The target is a tail fiber protein, or possibly one domain of it. Its binding site is a patch of strands and loops where hydrophobic side chains lie among acidic ones, and the binder is a nanobody of 113 residues. Every structure and binding effect here is computed, and none is measured.

Target sequence: MGRSISSPTESRATVAVNSAHQAASGEILLLDTSAGSEFTVTLPLNPRPGDRLNFIDAAGTAGTTKVIVARNGQKIANIEDDLDIDIKNTSLELYYTGTSYGWSILSN

Starting nanobody: QVQLVESGGGLVQPGRSLRLSCAASGYKRMFLEAAWYRQAPGKQRELVASIHLLGPTEYADSVKGRFTISRDNGKNTVYLQMNSLKPEDTAVYYCNVRSDGYWGQGTQVTVSS

The two are predicted to dock like this:
């Protein structure tokens, strides 16, 4: 039986991204670099512990043309460096843990 | 542009060890996966070892148990510890971040008596 997919309890937007994008907490980002240009996804400025974002190389082109995840002032994996999504068919989740360690990377 | 600098190559006797280093200086971003490749004259470039940011590693069958890849994400540096070297390990070794087709200059490893 089908169910409503527009339920008010759903908080995660699925967003197709093929150029520079400012991410909002909860987004599921379907990345597409098939046009041949790199682009940057900028993480939320003021994240709260428990915020999450998912990145999916939907076009399968990240291994050829990468997406840059700009940390926007927070750490990623406890390091003050931006992250390249640079492997074909990457699917990962960023989970915000607070300012001490920043965004944790969860595979698939 | 990513600038990869390999170092640590040299001429060594069989059974000895070398440690190769690769720094992506001037490019302050974390790569999901980094890898070492090698190419002997007249042969195709082959994957030697790879390492993912989260830890998983992969090795060519010919080097398993002898070579160890590691990375220091804080220094943006990737290493290849090569133990029990054999003449067939002789090649130019290249570091690559597996994303854009740019290669380091390579470092020559020669294993001979």
């Amino acid at each position: 039986m089908g169910r409503s997919i527009s339920s008010p309890t759903e908080s995660r937007a699925t967003v197709a991204v093929n150029s520079a994008h400012q991410a909002a907490s909860g987004e599921i980002l379907l990345l597409d670099t098939s046009a041949g240009s790199e682009f940057t996804v900028t993480l939320p400025l003021n994240p709260r512990p428990g915020d999450r974002l998912n990145f999916i190389d939907a076009a399968g082109t990240a291994g050829t043309t990468k997406v840059i995840v700009a940390r926007n002032g927070q750490k990623i994996a406890n390091i003050e460096d931006d992250l390249d999504i640079d492997i074909k068919n990457t699917s990962l989740e960023l989970y915000y843990t607070g300012t001490s360690y920043g965004w944790s990377i969860l595979s698939n | 542009q990513v600038q990869l600098v390999e170092s640590g190559g040299g001429l060594v006797q069989p059974g000895r060890s070398l440690r190769l280093s690769c720094a992506a200086s001037g490019y302050k971003r974390m790569f999901l996966e980094a890898a070492w490749y090698r190419q002997a004259p007249g042969k195709q470039r082959e994957l030697v070892a790879s390492i993912h940011l989260l830890g998983p590693t992969e090795y060519a069958d010919s080097v398993k148990g002898r070579f160890t890849i590691s990375r220091d994400n804080g220094k943006n540096t990737v290493y290849l510890q090569m133990n029990s070297l054999k003449p067939e390990d002789t090649a130019v070794y290249y570091c690559n971040v597996r994303s854009d087709g740019y290669w380091g200059q390579g470092t020559q490893v020669t294993v001979s008596s």

Numbering runs sequentially along each chain, without an antibody scheme. At the start, the binder's CDR1 loop lies along the target's Asp81 to Ile87, its CDR2 reaches the target's Ile105 and Ser107, and its CDR3 rests on the target's Asp86. Each mutant is made from, and compared with, the parent sequence, meaning the best design so far.

Does binding survive H52S/L54I/R98G/G101K intact?

Result: Yes, and it is predicted to improve. In CDR2, Leu54 lies against the target's Ile105 and Ser107, whereas Ile54 keeps Ser107 and reaches Thr90 and Leu92. The binder's position 52 has no lasting contact either way, position 98 stays at the fringe, and Lys101 only grazes the target's Thr64. Isoleucine may fit this partly hydrophobic patch better, but no substitution is tested alone. All four enter the parent sequence.

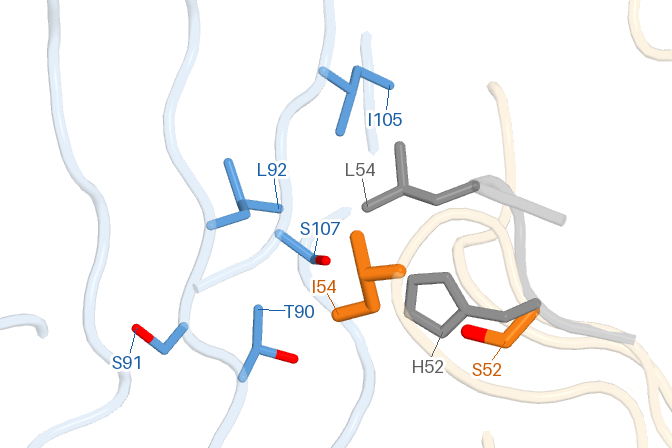
L54I and H52S near the target's Thr90, Leu92, Ile105 and Ser107, with the old binder laid onto the new pose, old side chains gray, new ones orange and target residues blue. Throughout, dashed lines are the polar contacts of just the one model drawn; only those that persist from model to model count as bonds in the text.

With L32T, is binding to the target tightened or loosened?

Result: Greatly loosened, by the look of the prediction. The binder's Leu32, in CDR1, nestles against the target's Ile85, Ile87, Thr90 and Leu92, and its backbone hydrogen-bonds to Asp86. With threonine, no reliable binding arrangement emerges. A shorter, more polar side chain probably cannot fill this greasy hollow, so leucine stays.

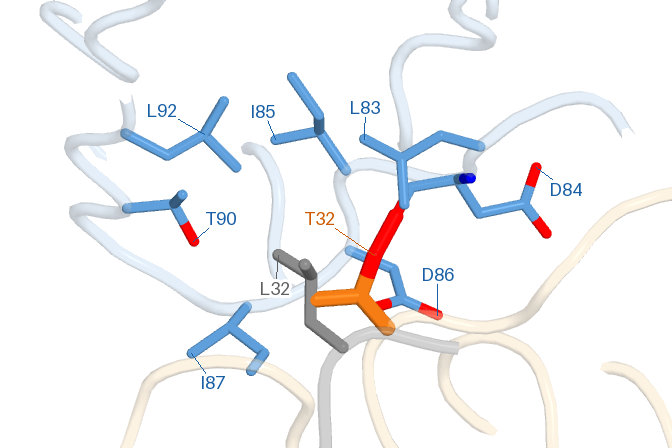
L32T beside the target's Ile85, Ile87, Thr90 and Leu92.

What is your verdict on K28H/M30L/E33D/S99N: a help, a hindrance, or neither?

Result: A large predicted hindrance. The binder's Met30 lies against the target's Ile76, Ile79 and Asp81. Leu30 keeps the backbone hydrogen bonds to the target's Asp82 and Asp84, but trades Ile76 and Asp81 for Leu83. The binder's Arg29 also slips off Asp82, while its Asn73 gains the target's Ile79. The other substitutions alter few contacts. Methionine's flexible reach may matter, though the blame is not isolated, and the parent sequence stands.

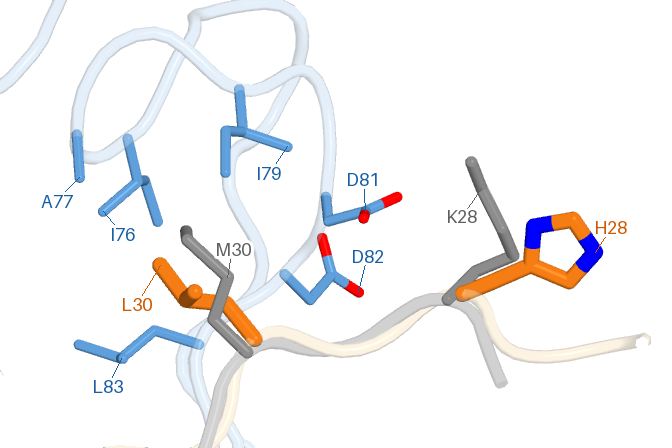
M30L and K28H near the target's Ile76, Ile79, Asp81, Asp82 and Leu83.

Does binding survive E33F/P56S/G98L intact?

Result: No, it is predicted to weaken sharply, and the mutant cannot be placed with confidence. In the parent sequence, Glu33 leans on the target's Ile87, Pro56 has no stable partner, and Gly98 skims the target's Gly63 and Asp86. Added bulk at 33 or 98 could crowd the interface, but that is conjecture. Nothing is kept.

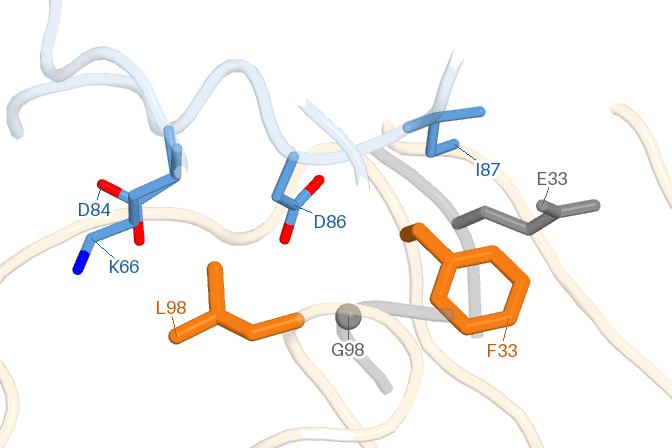
G98L and E33F near the target's Lys66, Asp84, Asp86 and Ile87.

With R29K/S99A/Y102F, is binding tightened or loosened?

Result: Much loosened in the model, which finds no dependable pose. The binder's Arg29 lies along the target's Ile68 and Asp82 and forms a salt bridge with Asp84, despite the like charge of the target's Lys66 nearby. Lysine keeps the charge but lacks arginine's broad, flat tip, which may matter here. The binder's Ser99 is peripheral and its Tyr102 holds no contact, yet neither substitution there can be cleared. The mutant is dropped.

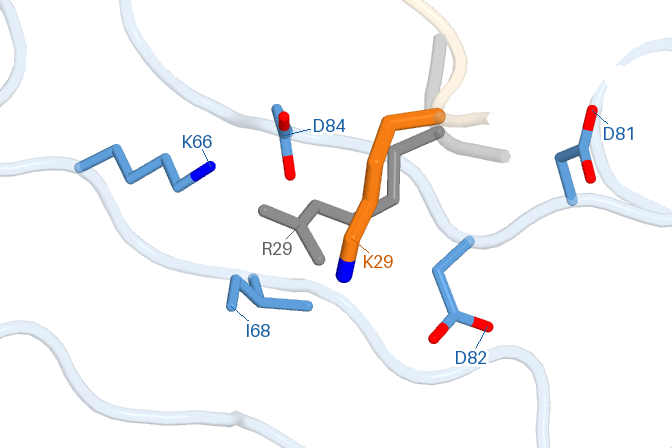
R29K among the target's Lys66, Ile68, Asp82 and Asp84.

Would you call L32I a help, a hindrance, or neither?

Result: A severe hindrance, according to the prediction. Ile32 still touches the target's Ile87 and Thr90, but loses Ile85, Leu92 and the backbone hydrogen bond to Asp86. Since the two isomers are similarly hydrophobic, shape is the likely cause. Isoleucine, like threonine, branches right beside the backbone, whereas leucine branches farther out and may reach deeper. Leucine remains.

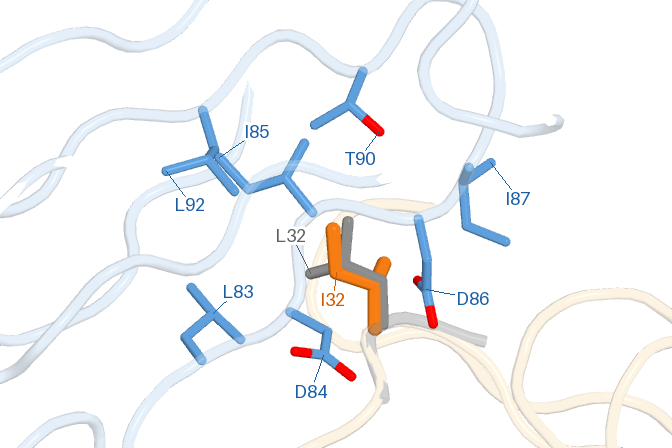
L32I beside the target's Ile85, Asp86, Ile87, Thr90 and Leu92.

Does binding survive R29G intact?

Result: No, predicted binding weakens. Glycine gives up the salt bridge to the target's Asp84 and the packing on Ile68, and only brushes the nearby aspartates. The binder's Tyr27 gains a hydrogen bond to the target's Asp86 and its Lys101 settles on Thr64, while its Ile54 leaves Leu92. The gains apparently do not repay the loss, so arginine stays.

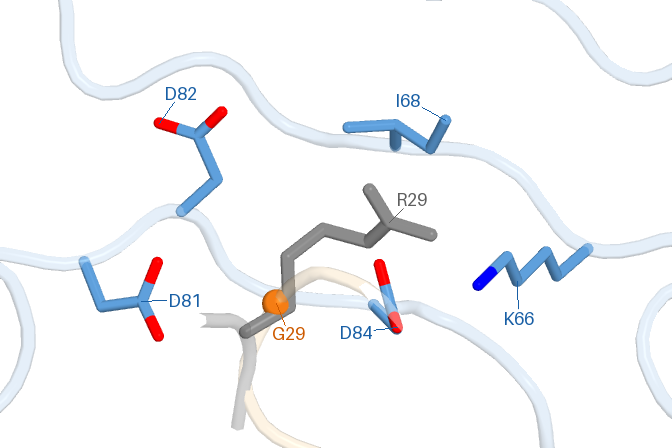
R29G near the target's Ile68, Asp81, Asp82 and Asp84.

With Y27K/F31H/L32Y/L53I, is binding tightened or loosened?

Result: Loosened a great deal, it appears, with no credible pose predicted. The binder loses the tyrosine at 27 that hydrogen-bonds to the target's Asp84, and a large, polar-tipped ring replaces its Leu32. Its Phe31 and Leu53 make only glancing contacts beforehand. Position 32 is the natural suspect, given its single mutants, but the others may contribute. The parent sequence is unchanged.

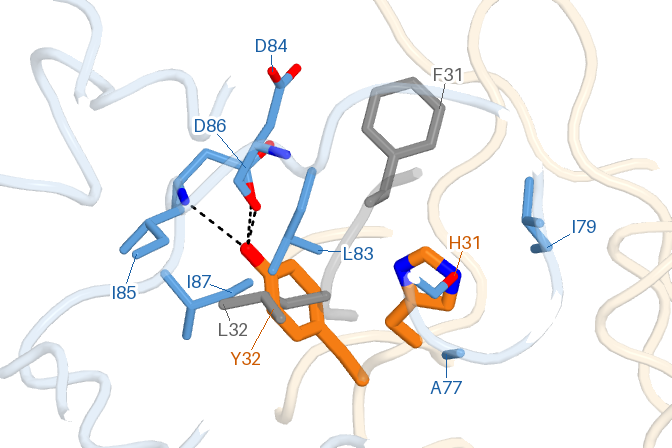
L32Y and F31H near the target's Leu83, Asp84, Ile85, Asp86 and Ile87.

And your verdict on E33L/P56S/G98R/S99G: a help, a hindrance, or neither?

Result: A major hindrance to predicted binding. Where Gly98 hardly touches, Arg98 forms a salt bridge with the target's Asp86, but also comes near the positive Lys66. Leu33 keeps the contact with the target's Ile87, Gly99 merely grazes that residue, and Ser56 stays clear. The binder's Ile54 shifts from the target's Leu92 to Ile105. Repulsion or a floppier CDR3 might outweigh the new salt bridge, though the contacts do not settle it. The mutant is set aside.

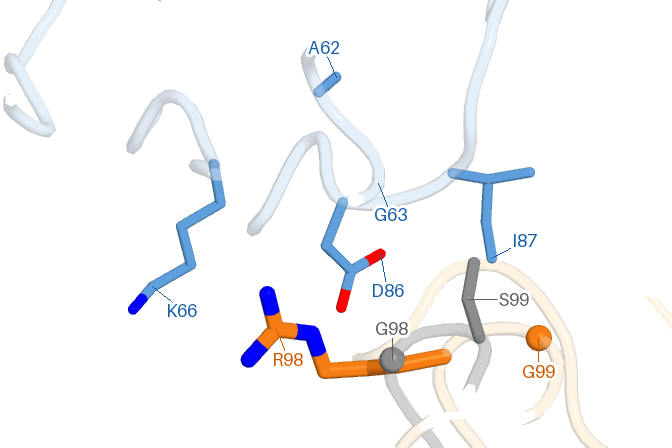
G98R and S99G near the target's Gly63, Lys66, Asp86 and Ile87.

Does binding survive K28L/I54P/Y102D intact?

Result: No, the model has it weakening greatly. The binder's Ile54 sits against the target's Thr90, Leu92 and Ser107, whereas Pro54 only skims Ile105 and Asn108. The binder's position 28 remains marginal and 102 remains unengaged. Proline's short, rigid ring plausibly pulls CDR2 off its patch, although it is not tested alone. None is retained.

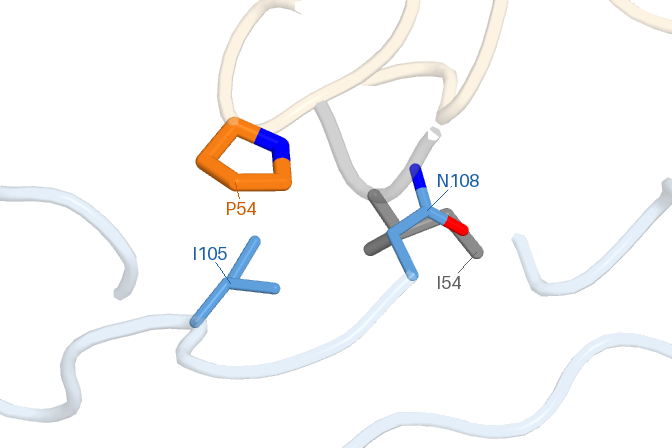
I54P near the target's Ile105 and Asn108, with the old binder laid onto the new pose.

With R29K/M30I/F31L, is binding tightened or loosened?

Result: Strongly loosened, judging by a prediction that yields no trustworthy pose. These conservative-looking substitutions alter the CDR1 stretch that supplies the salt bridge to the target's Asp84, the packing on Ile76 and Ile79, and backbone hydrogen bonds to Asp82 and Asp84. That stretch probably needs particular shapes as well as the same general chemistry. The parent sequence holds.

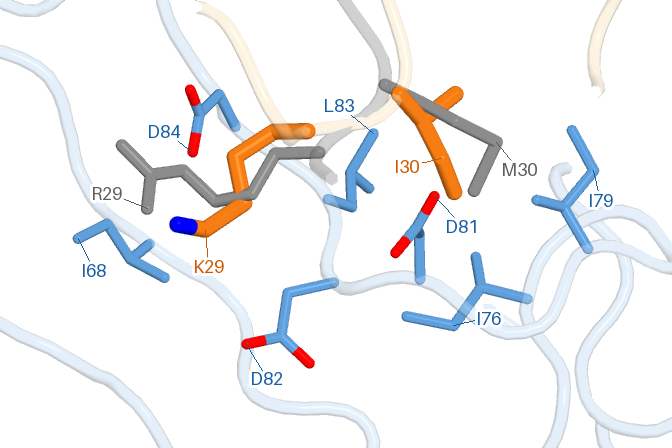
M30I and R29K near the target's Ile68, Ile76, Ile79, Asp82 and Asp84.

How would you judge E33V/S99A/D100P: a help, a hindrance, or neither?

Result: A predicted help. Ser99 only brushes the target, but Ala99 tucks against the target's loop from Gly63 to Lys66 and against Asp86, with a backbone hydrogen bond to Lys66. Pro100 makes light contact and may stiffen CDR3, while Val33 offers the target's Ile87 a nonpolar partner. The binder's Ile54 gains Ile87, and its Leu32 loses Thr90. Shedding two acidic residues may also suit this acidic site. S99A has already appeared in a much poorer mutant, so the credit belongs to the combination, which joins the parent sequence.

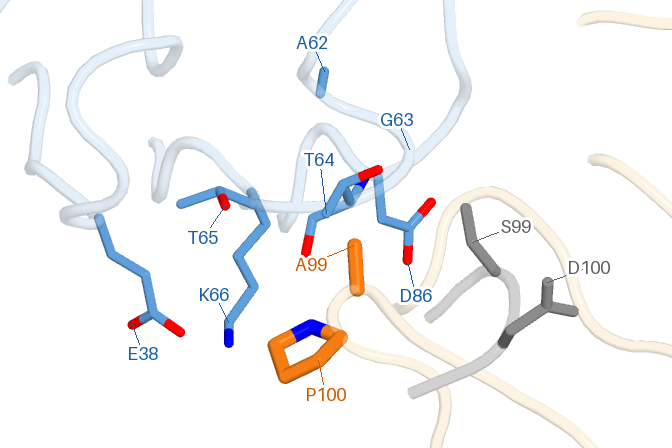
S99A and D100P near the target's Glu38, Gly63, Thr64, Lys66 and Asp86, with the old binder laid onto the new pose.

Does binding survive P56G intact?

Result: Yes, and the model shows it improving. Neither proline nor glycine at this CDR2 position holds a target contact, so the effect is presumably indirect. The binder's Leu53 and Ile54 now press on the target's Ile105 and its Leu32 regains Thr90, while Ile54 leaves Ile87 and Leu92, and the binder's Met30 leaves Leu83. Glycine's backbone freedom may let the loop resettle. It is carried forward.

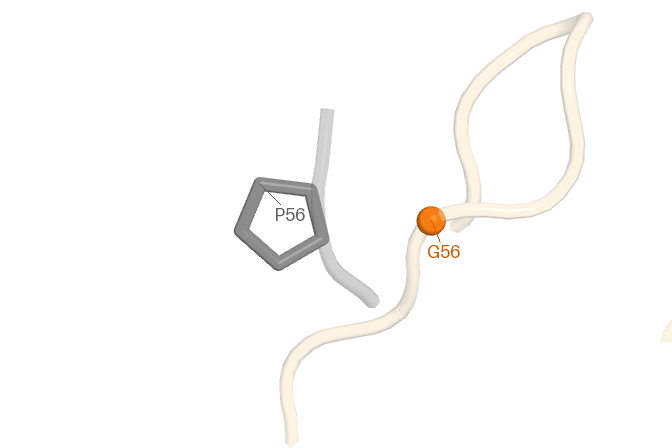
P56G, with no target residue close enough to be drawn.

With L32N/A99P/Y102N, is binding tightened or loosened?

Result: Far looser by prediction, and without a convincing pose. Asparagine puts a polar amide where Leu32 meets the target's Leu83, Ile85, Ile87 and Leu92. Proline at 99 has no backbone NH and could disturb the fit against the target's Lys66, which the binder's Tyr102 only grazes. Either of the first two substitutions might explain the loss, and the mutant is discarded.

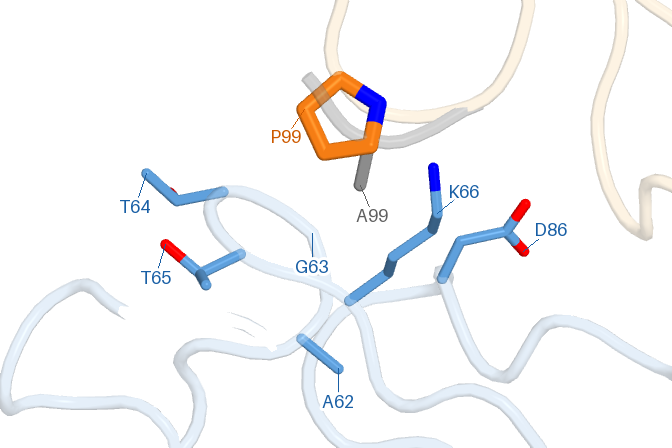
A99P beside the target's Gly63, Thr64, Lys66 and Asp86.

Is Y27L/F31W/L32M/G98L a help, a hindrance, or neither?

Result: A large hindrance in the computation, which leaves the pose uncertain. Leu27 lacks tyrosine's hydroxyl for bonding to the target's Asp84, and Met32 is hydrophobic but lacks leucine's fork. Trp31 and Leu98 add bulk at lightly touching positions near the target's Asp86. These effects cannot be separated, and the parent sequence stays.

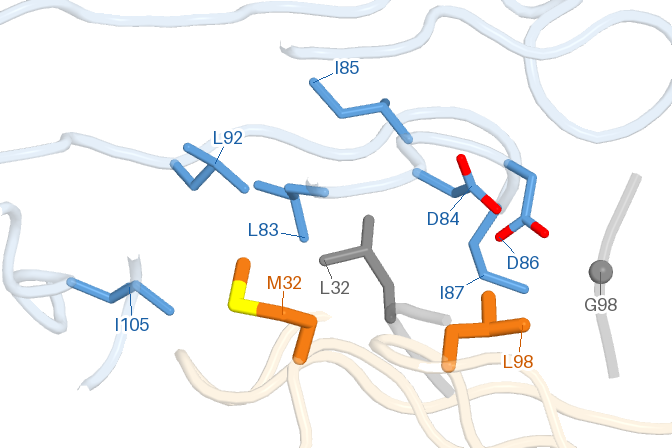
L32M and G98L near the target's Leu83, Ile85, Asp86, Ile87 and Leu92.

Does binding survive Y27N/L32I/V33G/Y102W intact?

Result: No, it is expected to weaken severely, and no pose is secure. L32I is already costly alone. In addition, Gly33 removes the side chain resting on the target's Ile87, Asn27 may be too short to reach the target's Asp84, and Trp102 enlarges a marginal binder residue. None goes forward.

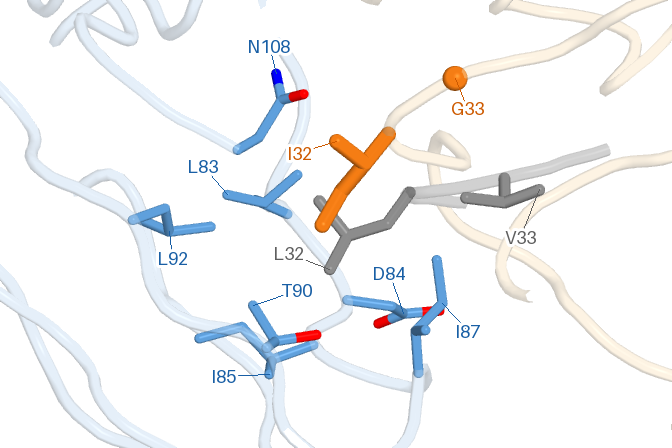
L32I and V33G near the target's Leu83, Ile85, Ile87 and Leu92.

With Y27R/L32I/I54V/A99K, is binding tightened or loosened?

Result: Greatly loosened, the model suggests, with no reliable placement. Arg27 might in principle pair with the target's Asp84, but it comes with the unfavorable Ile32. Val54 shortens the side chain lying on the target's Ile105 and Ser107, and Lys99 puts a long, positive side chain in alanine's snug spot beside the target's Lys66. The parent sequence is kept.

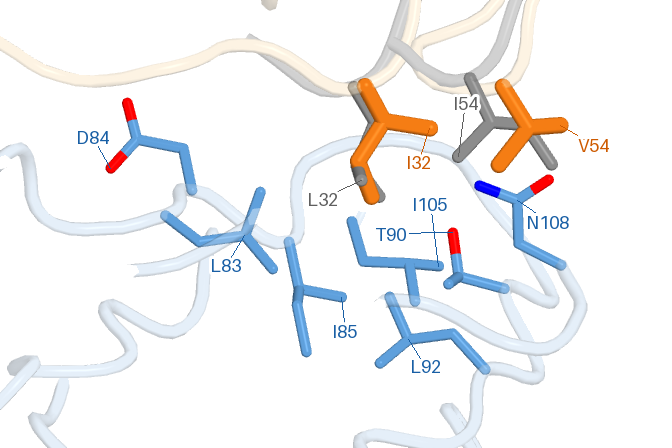
L32I and I54V near the target's Ile85, Thr90, Leu92 and Ile105.

The best design overall is therefore the P56G mutant, which differs from the start by E33V/H52S/L54I/P56G/R98G/S99A/D100P/G101K. It is predicted to bind far better than the starting nanobody, with a confidently modelled interface.

Final nanobody: QVQLVESGGGLVQPGRSLRLSCAASGYKRMFLVAAWYRQAPGKQRELVASISLIGGTEYADSVKGRFTISRDNGKNTVYLQMNSLKPEDTAVYYCNVGAPKYWGQGTQVTVSS

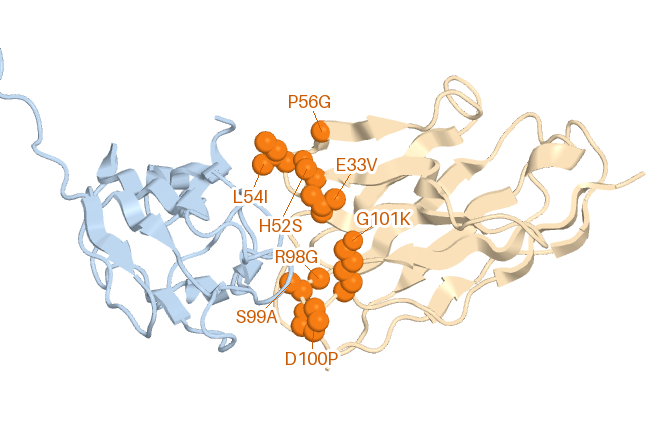
The whole final complex, with the target pale blue, the binder pale orange and side chains that differ from the start as orange spheres.

So what does this target want from a binder? The predictions favor a CDR1 that pairs its backbone with the target's Asp82 to Asp86. Single substitutions support leucine at 32, for the hydrophobic hollow around the target's Ile85, Ile87 and Leu92, and arginine at 29, for Ile68 and Asp84. With less direct evidence, the predictions favor Tyr27 bonding to the target's Asp84, a flexible Met30 on Ile76 and Ile79, and a modest nonpolar side chain at 33 on Ile87.

In CDR2, they favor the hydrophobic Leu53 and Ile54 against the target's Ile105, with glycine at 56 nearby. In CDR3, they favor a small Ala99, between Gly98 and Pro100, close to the target's Gly63 to Lys66 loop. They argue most clearly against threonine or isoleucine at 32 and against removing the side chain of Arg29. Proline at 54 and bulky residues at 98 or 99 also look best avoided, though they appear only alongside other substitutions.